# Mutating an antibody Fv against a SAV-6107-like HEPN domain protein

The target is a SAV-6107-like HEPN domain-containing protein from Actinomycetes.

Target sequence (residues cited without a prefix): MSATAVLDLLDRSRESLIDARHETTVDRRYQIAHLAALRAGAAVLAARSRPSARVRGMVTVWDLVPALAPELAEWSAVFARCASRRGRVSAREADDLLRDAERFLELVAHSLTR

Starting Fv (heavy chain H: and light chain L:, each numbered sequentially): VH: QVQLTESGPGLVAPSQSLSITCTVSGFSLTSYSVHWVRQPPGKGLEWLVVIWGIGLTDYNSALKSRLSISKDNSKSQVFLKMNSLQTDDTAMYYCARGYVMDYWGQGTTLTVSS VL: DIELTQSPATLSVTPGDSVSLSCRASQSVSSRLHWYQQKSHESPRLLIKYADELESGIPSRFSGSGSGTDFTLSINSVETEDFGMYFCQQASGYPYTFGGGTKLEIK

Predicted structure:
């Protein structure tokens, strides 16, 4: 069950990266790239969260990843910045996020192998 | 207290190999990436390589054929090896922590001279 | 490689002056530009990340601005401890690259 959920989230992350590559609207490309990263982060949660663990207060994927996958913790900070992003996004900024999300999915896949 | 300390041979003959070590404290190598950056005398900084927390690497492609990075997480050590040294490899070599390189070591000087 | 051009190469000022240092990229780096200070015989110190975010522990007299290709580091009322080299660094494309630096020196 959790193995199926993990693989599904990784597959959805890959699909989001493909969608973002073909998206011509800059703001949408940025949003879809961030969604791809979120889905990869959610796969970490699905693979490593305790079923009975209680979460206190309002938390995001990026709040939880550091404890569950310390090897990915610095990437949580990278993507947490996306949630607080101000103003309009440039094409280069969207493309930079897409490259970060692609690399992050690779790192997540390596971290979860086995 | 975050610290990084580089150590190396100081003086090496041309065509030989460089082996330098970055010893870290105050953080875990599983949680943070480490970069190597060099600075030739009186010149600017040149980025060489990063090793991520999970052990994956990204190299400056201009130097990739001569560079190798590895680490021992349990000893808190990162290792840089560079082959086929030339006189223009003379520089101060730094290690630096994290995606945005927020902490740097003091550096170790390498002189390549016949 | 993305080339970063810093100007001026040297800036001579009196403590208390306000200054601006320029960094221009050969192509857009969006906001993926960081600023470092390097004093004589010291390692680099991160000042500003992502063009305009002040690093924790850095005095508020430092600020950054710009996006794309043109970036500025500003120092409001230079103090004697501020003299040294300043480098910009882009993290938008591999290899990460640094500018040639601006030397801030006492007049």
């Amino acid at each position: 069950m959790s193995a199926t959920a993990v693989l599904d989230l990784l597959d959805r992350s890959r699909e989001s990266l493909i969608d973002a590559r073909h998206e011509t609207t800059v703001d949408r490309r940025y949003q879809i790239a961030h969604l791809a990263a979120l889905r990869a982060g959610a796969a970490v949660l699905a693979a490593r969260s305790r079923p009975s663990a209680r979460v206190r207060g309002m938390v995001t994927v990026w709040d939880l990843v550091p404890a569950l996958a310390p090897e990915l913790a610095e990437w949580s900070a990278v993507f947490a910045r996306c949630a607080s992003r101000r103003g309009r996004v440039s094409a280069r900024e969207a493309d930079d996020l897409l490259r970060d999300a692609e690399r992050f999915l690779e790192l997540v896949a390596h971290s979860l192998t086995r | 207290q975050v610290q990084l300390t580089e150590s190396g041979p100081g003086l090496v003959a041309p065509s030989q190999s460089l082996s330098i070590t970055c010893t870290v404290s105050g953080f875990s190598l599983t949680s943070y990436s480490v970069h190597w950056v060099r600075q030739p005398p009186g010149k600017g900084l040149e980025w060489l390589v990063v090793i991520w927390g999970i052990g994956l690497t990204d190299y400056n492609s201009a130097l990739k054929s001569r560079l190798s990075i590895s680490k021992d997480n349990s000893k808190s050590q990162v290792f840089l090896k560079m082959n086929s040294l030339q006189t223009d490899d003379t520089a101060m070599y730094y290690c630096a922590r994290g995606y945005v390189m927020d902490y740097w070591g003091q550096g170790t000087t390498l002189t390549v001279s016949s | 490689d993305i080339e970063l051009t810093q100007s001026p190469a040297t800036l001579s000022v009196t403590p208390g002056d306000s200054v601006s240092l320029s960094c221009r990229a050969s192509q857009s780096v969006s906001s993926r530009l960081h600023w470092y200070q390097q004093k004589s015989h010291e390692s680099p110190r991160l000042l500003i990340k992502y063009a305009d975010e002040l690093e924790s522990g850095i005095p508020s007299r430092f600020s950054g601005s710009g996006s794309g290709t043109d970036f500025t580091l500003s120092i409001n009322s230079v103090e004697t401890e501020d003299f040294g080299m300043y480098f910009c660094q882009q993290a938008s494309g591999y290899p990460y690259t640094f500018g040639g630096g601006t030397k801030l020196e006492i007049k």

All structures and binding outcomes here are computed predictions, with no affinity measurements behind them.

## 1. H:I54F

In CDR-H2, H:I54 packed against the target's E71, L107 and H110. Phenylalanine here was predicted to bind far worse than the starting design, which remained the baseline. No reliable pose emerged, so there were no new contacts to inspect. The rigid ring was probably too bulky for the space.

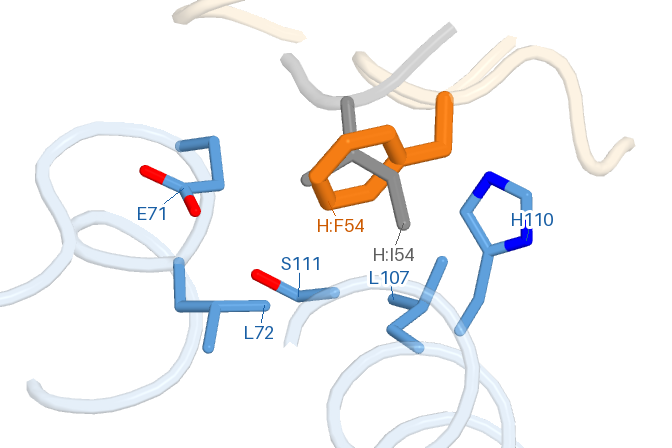
H:I54F near E71, L107 and H110, with the old side chain in gray, the new one in orange and target residues in blue. Only one of the repeated predictions is pictured each time, with dashes for its possible hydrogen bonds; the text follows the consensus of the predictions, so the two can differ.

## 2. H:T57A

H:T57, also in CDR-H2, hydrogen-bonded to R103 through its backbone. Trimming it to alanine was predicted to strengthen binding greatly, and this design became the baseline.

The backbone bond survived. Elsewhere, H:T30 gained packing on E71 and L:S92 a backbone hydrogen bond to R92, while H:W52 stopped packing on E74 and H:L56 on R103. The Fv may have settled a little differently, but these shifts did not clearly explain so large a gain.

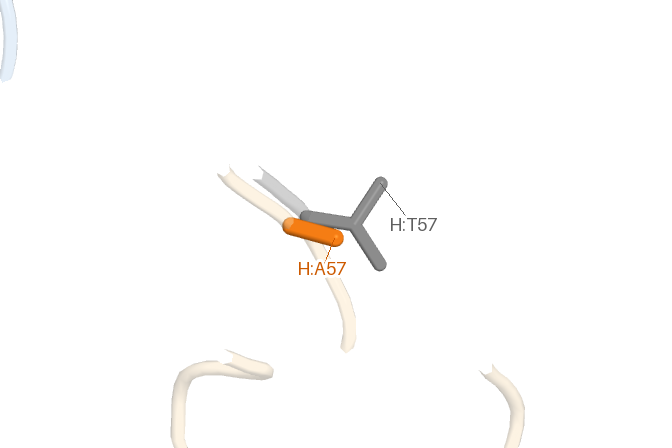
H:T57A, with no target residue near enough to be drawn.

## 3. H:S33L

H:S33 in CDR-H1 held E74 with both backbone and side-chain hydrogen bonds. Leucine was predicted to be very harmful and was discarded. The complex could not be modelled with confidence. Leucine has no hydroxyl to offer the carboxylate, and its bulk likely crowded the backbone bond too.

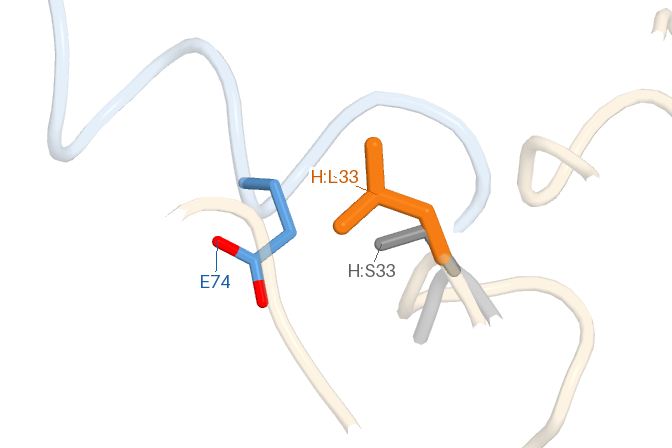
H:S33L beside the target's E74.

## 4. L:Y50E

The ring of L:Y50 in CDR-L2 lay against R81. With glutamate in its place, the design was predicted to bind much worse, so tyrosine stayed.

No dependable pose was found. An acid facing an arginine looks attractive, but L:E53 already formed a salt bridge with R81. The mutation probably gave up useful ring packing while putting like charges close together.

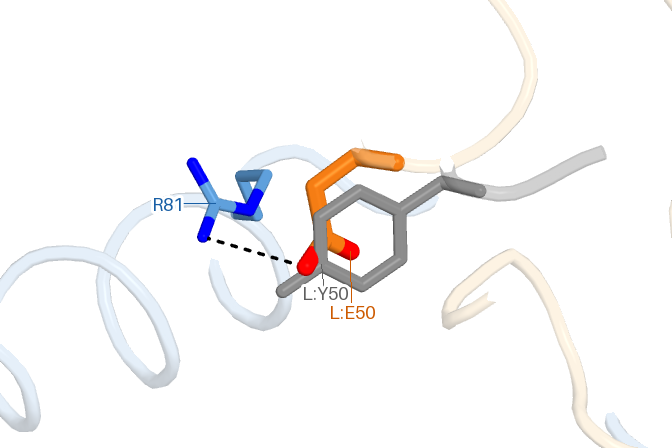
L:Y50E beside the target's R81.

## 5. L:S92R

L:S92 in CDR-L3 hydrogen-bonded to R92 and D96, with backbone bonds to R92 and R99 as well. Arginine was predicted to weaken binding severely and was rejected. It yielded no credible pose. A long cation probably fitted poorly between the target's arginines, even with D96 available as a partner.

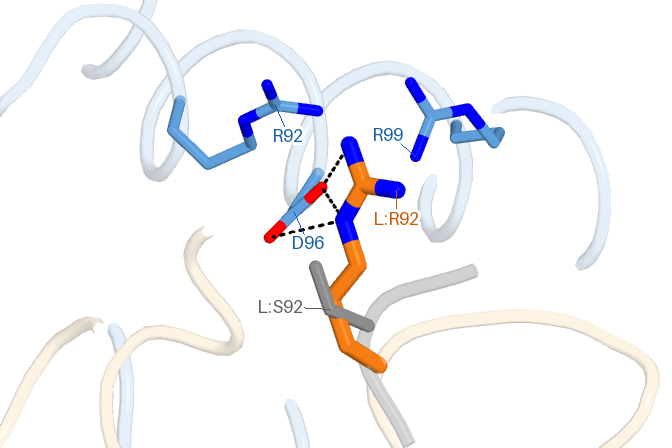
L:S92R among the target's R92, D96 and R99.

## 6. H:T30I

H:T30 in CDR-H1 had been packing on E71 since design 2. Isoleucine was predicted to be helpful and joined H:T57A in the baseline. It kept the E71 contact and also reached P70. Extra nonpolar surface against the proline ring was a plausible source of the gain.

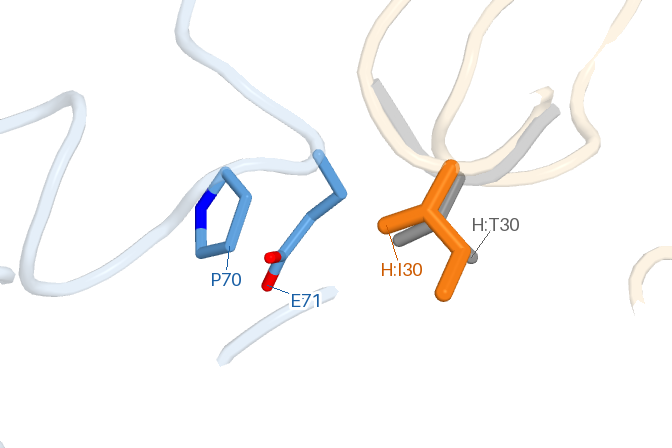
H:T30I next to the target's P70 and E71.

## 7. L:G93N

L:G93 in CDR-L3 only grazed R92. The asparagine design was predicted to bind worse, and the baseline kept glycine.

Asparagine merely brushed R92 and R99. Meanwhile, L:R32 lost a salt bridge to D96, and L:S92 lost its backbone bond to R92. The new side chain seemed to disturb neighboring interactions without adding much of its own.

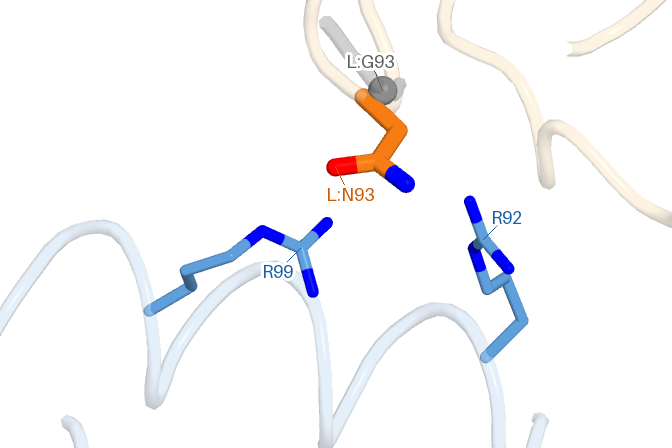
L:G93N near the target's R92 and R99.

## 8. L:S28H

L:S28 in CDR-L1 packed on R92 and hydrogen-bonded to it through the backbone. Histidine was predicted to be harmless but no better, so it was not adopted. Both interactions persisted, suggesting that the position of the main chain mattered more here than the side chain.

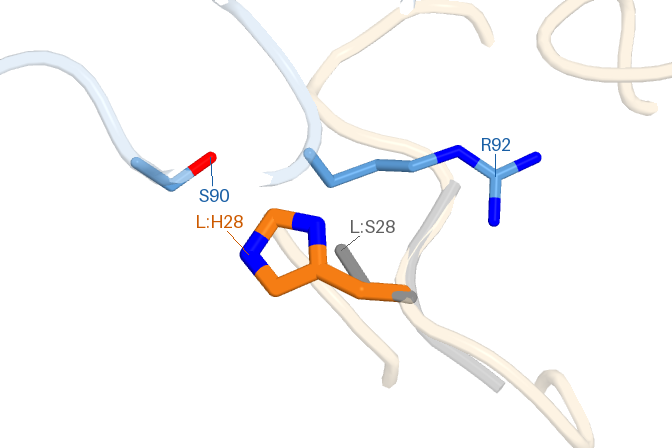
L:S28H near the target's S90 and R92.

## 9. H:I54V

In the current baseline, H:I54 packed on E71, L107, H110 and S111. Shortening it to valine was predicted to strengthen binding, and the mutation was carried forward with H:T57A and H:T30I.

Valine no longer packed on S111, but it kept the others, added L72 and made a backbone hydrogen bond with H110. The smaller side chain probably let the loop sit closer. Together with the phenylalanine result, this pointed to a hydrophobic site with little spare room.

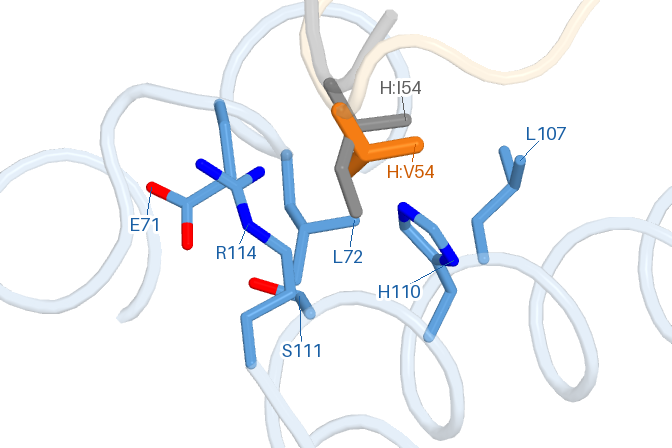
H:I54V among the target's E71, L72, L107, H110, S111 and R114.

## 10. H:Y32H

H:Y32 in CDR-H1 made only glancing contact with E74. Predicted binding was essentially unchanged with histidine, and the baseline stood. The new ring was just as marginal to E74, so neither residue appeared to contribute much directly.

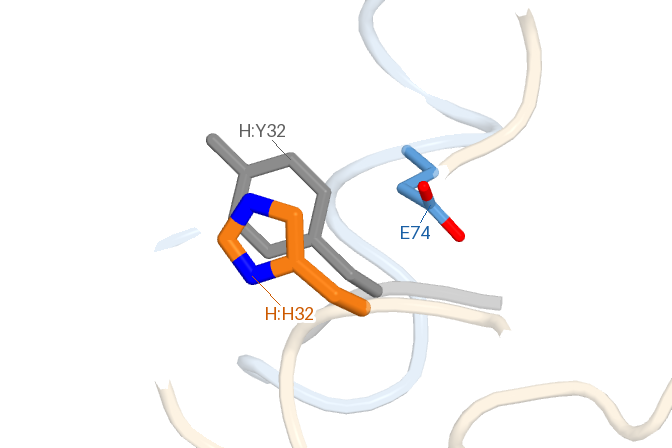
H:Y32H near the target's E74.

## 11. L:S30G

L:S30 in CDR-L1 packed on R92 and E93 and hydrogen-bonded to D96. Glycine was predicted to be harmless, though without a gain it was not kept.

The hydrogen bond disappeared, and the packing dwindled to a light touch. Those contacts were apparently dispensable, perhaps because L:R32 and L:S92 also engaged D96.

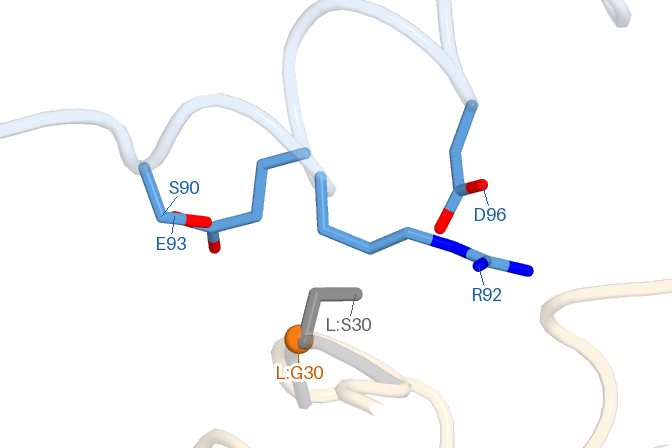
L:S30G near the target's S90, R92, E93 and D96.

## 12. L:G93L

By now L:G93 lightly touched both R92 and R99. The leucine design was predicted to bind about as well as the baseline, which was retained.

Leucine packed on both arginines, but L:S92 lost its backbone bonds to them. The new packing may have offset that loss. Since a side chain this large was tolerated, size alone was unlikely to explain the asparagine result.

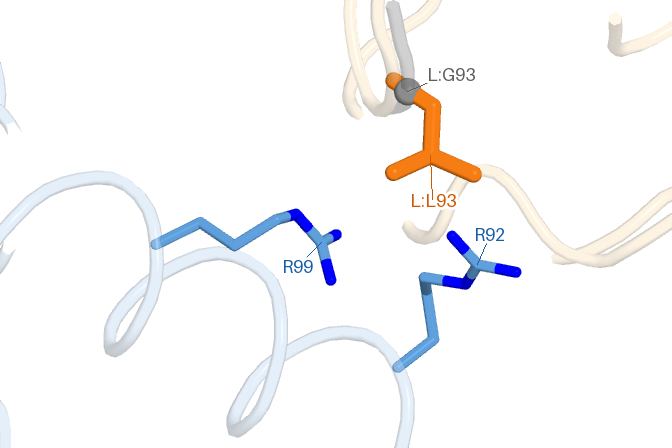
L:G93L near the target's R92 and R99.

## 13. H:I30T

H:I30 packed on P70 and E71. Reverting it to threonine made little difference to predicted binding, and isoleucine stayed in the baseline.

Threonine kept E71 and gave up P70, which cast doubt on the explanation for design 6. The P70 contact may have mattered less once H:V54 was present, or the earlier gain may have been less robust than it looked.

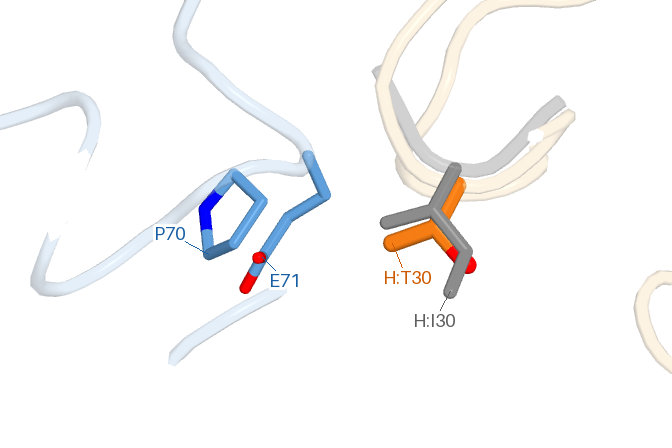
H:I30T next to the target's P70 and E71.

## 14. H:S33K

H:S33 still made its backbone and side-chain hydrogen bonds to E74. Lysine was predicted to weaken binding drastically and was dropped.

As with leucine, no trustworthy pose resulted, although lysine could in principle pair with the glutamate. The site seemed to need a short hydrogen-bonding side chain, and complementary charge did not make up for the extra length.

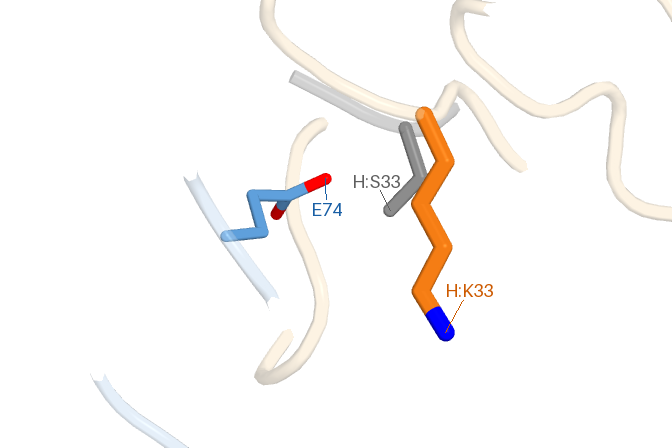
H:S33K beside the target's E74.

## 15. L:Y50F

L:Y50 still rested against R81. Removing its hydroxyl to give phenylalanine was predicted to be harmless, with no advantage, so the baseline did not change.

The ring continued to pack on R81, although H:Y99 lost its packing on W75. Set against the glutamate result, this suggested that the aromatic ring was the useful part of the tyrosine.

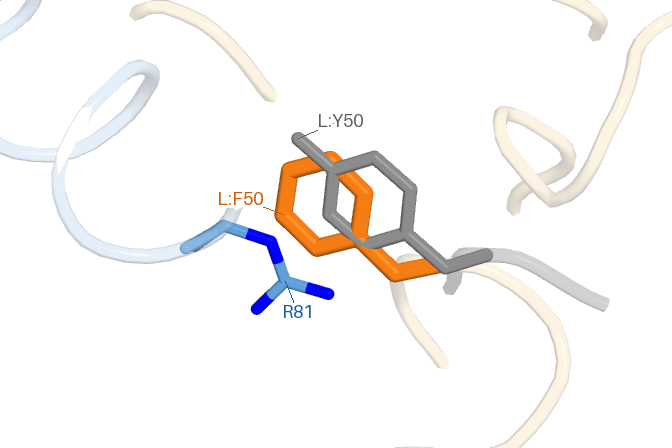
L:Y50F beside the target's R81.

## What the predictions favor

The best was design 9, carrying H:T30I, H:I54V and H:T57A. It was predicted to bind far better than the starting Fv, with a confidently modelled interface.

Its sequence: VH: QVQLTESGPGLVAPSQSLSITCTVSGFSLISYSVHWVRQPPGKGLEWLVVIWGVGLADYNSALKSRLSISKDNSKSQVFLKMNSLQTDDTAMYYCARGYVMDYWGQGTTLTVSS VL: DIELTQSPATLSVTPGDSVSLSCRASQSVSSRLHWYQQKSHESPRLLIKYADELESGIPSRFSGSGSGTDFTLSINSVETEDFGMYFCQQASGYPYTFGGGTKLEIK

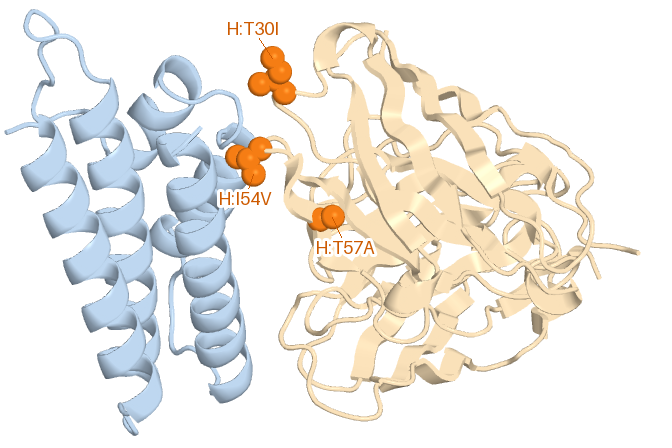
The final complex, with the target in pale blue, the binder in pale orange and side chains that differ from the start as orange spheres.

On the heavy chain, the predictions favored compact residues: serine at H:33 to hydrogen-bond with E74, valine at H:54 against L72, L107 and H110, and alanine at H:57, whose backbone held R103. Isoleucine at H:30 was a less certain preference.

On the light chain, they favored an aromatic ring at L:50 against R81, serine at L:92 among R92, D96 and R99, and glycine or leucine over asparagine at L:93. L:28, L:30 and H:32 each tolerated the one substitution tried.

Other residues carried much of the modelled interface but were never mutated, so their requirements remained untested. H:W52 and H:L56 packed around L107, while H:Y99 packed on W75 and V78 and hydrogen-bonded to E74 and D100. Salt bridges joined H:D58 to R103, L:E53 to R81, and L:R32 to D96 and D100.

The predictions argued most strongly against extra bulk at H:33 and H:54, and against forcing a charged residue into H:33, L:50 or L:92 just because an opposite charge lay nearby.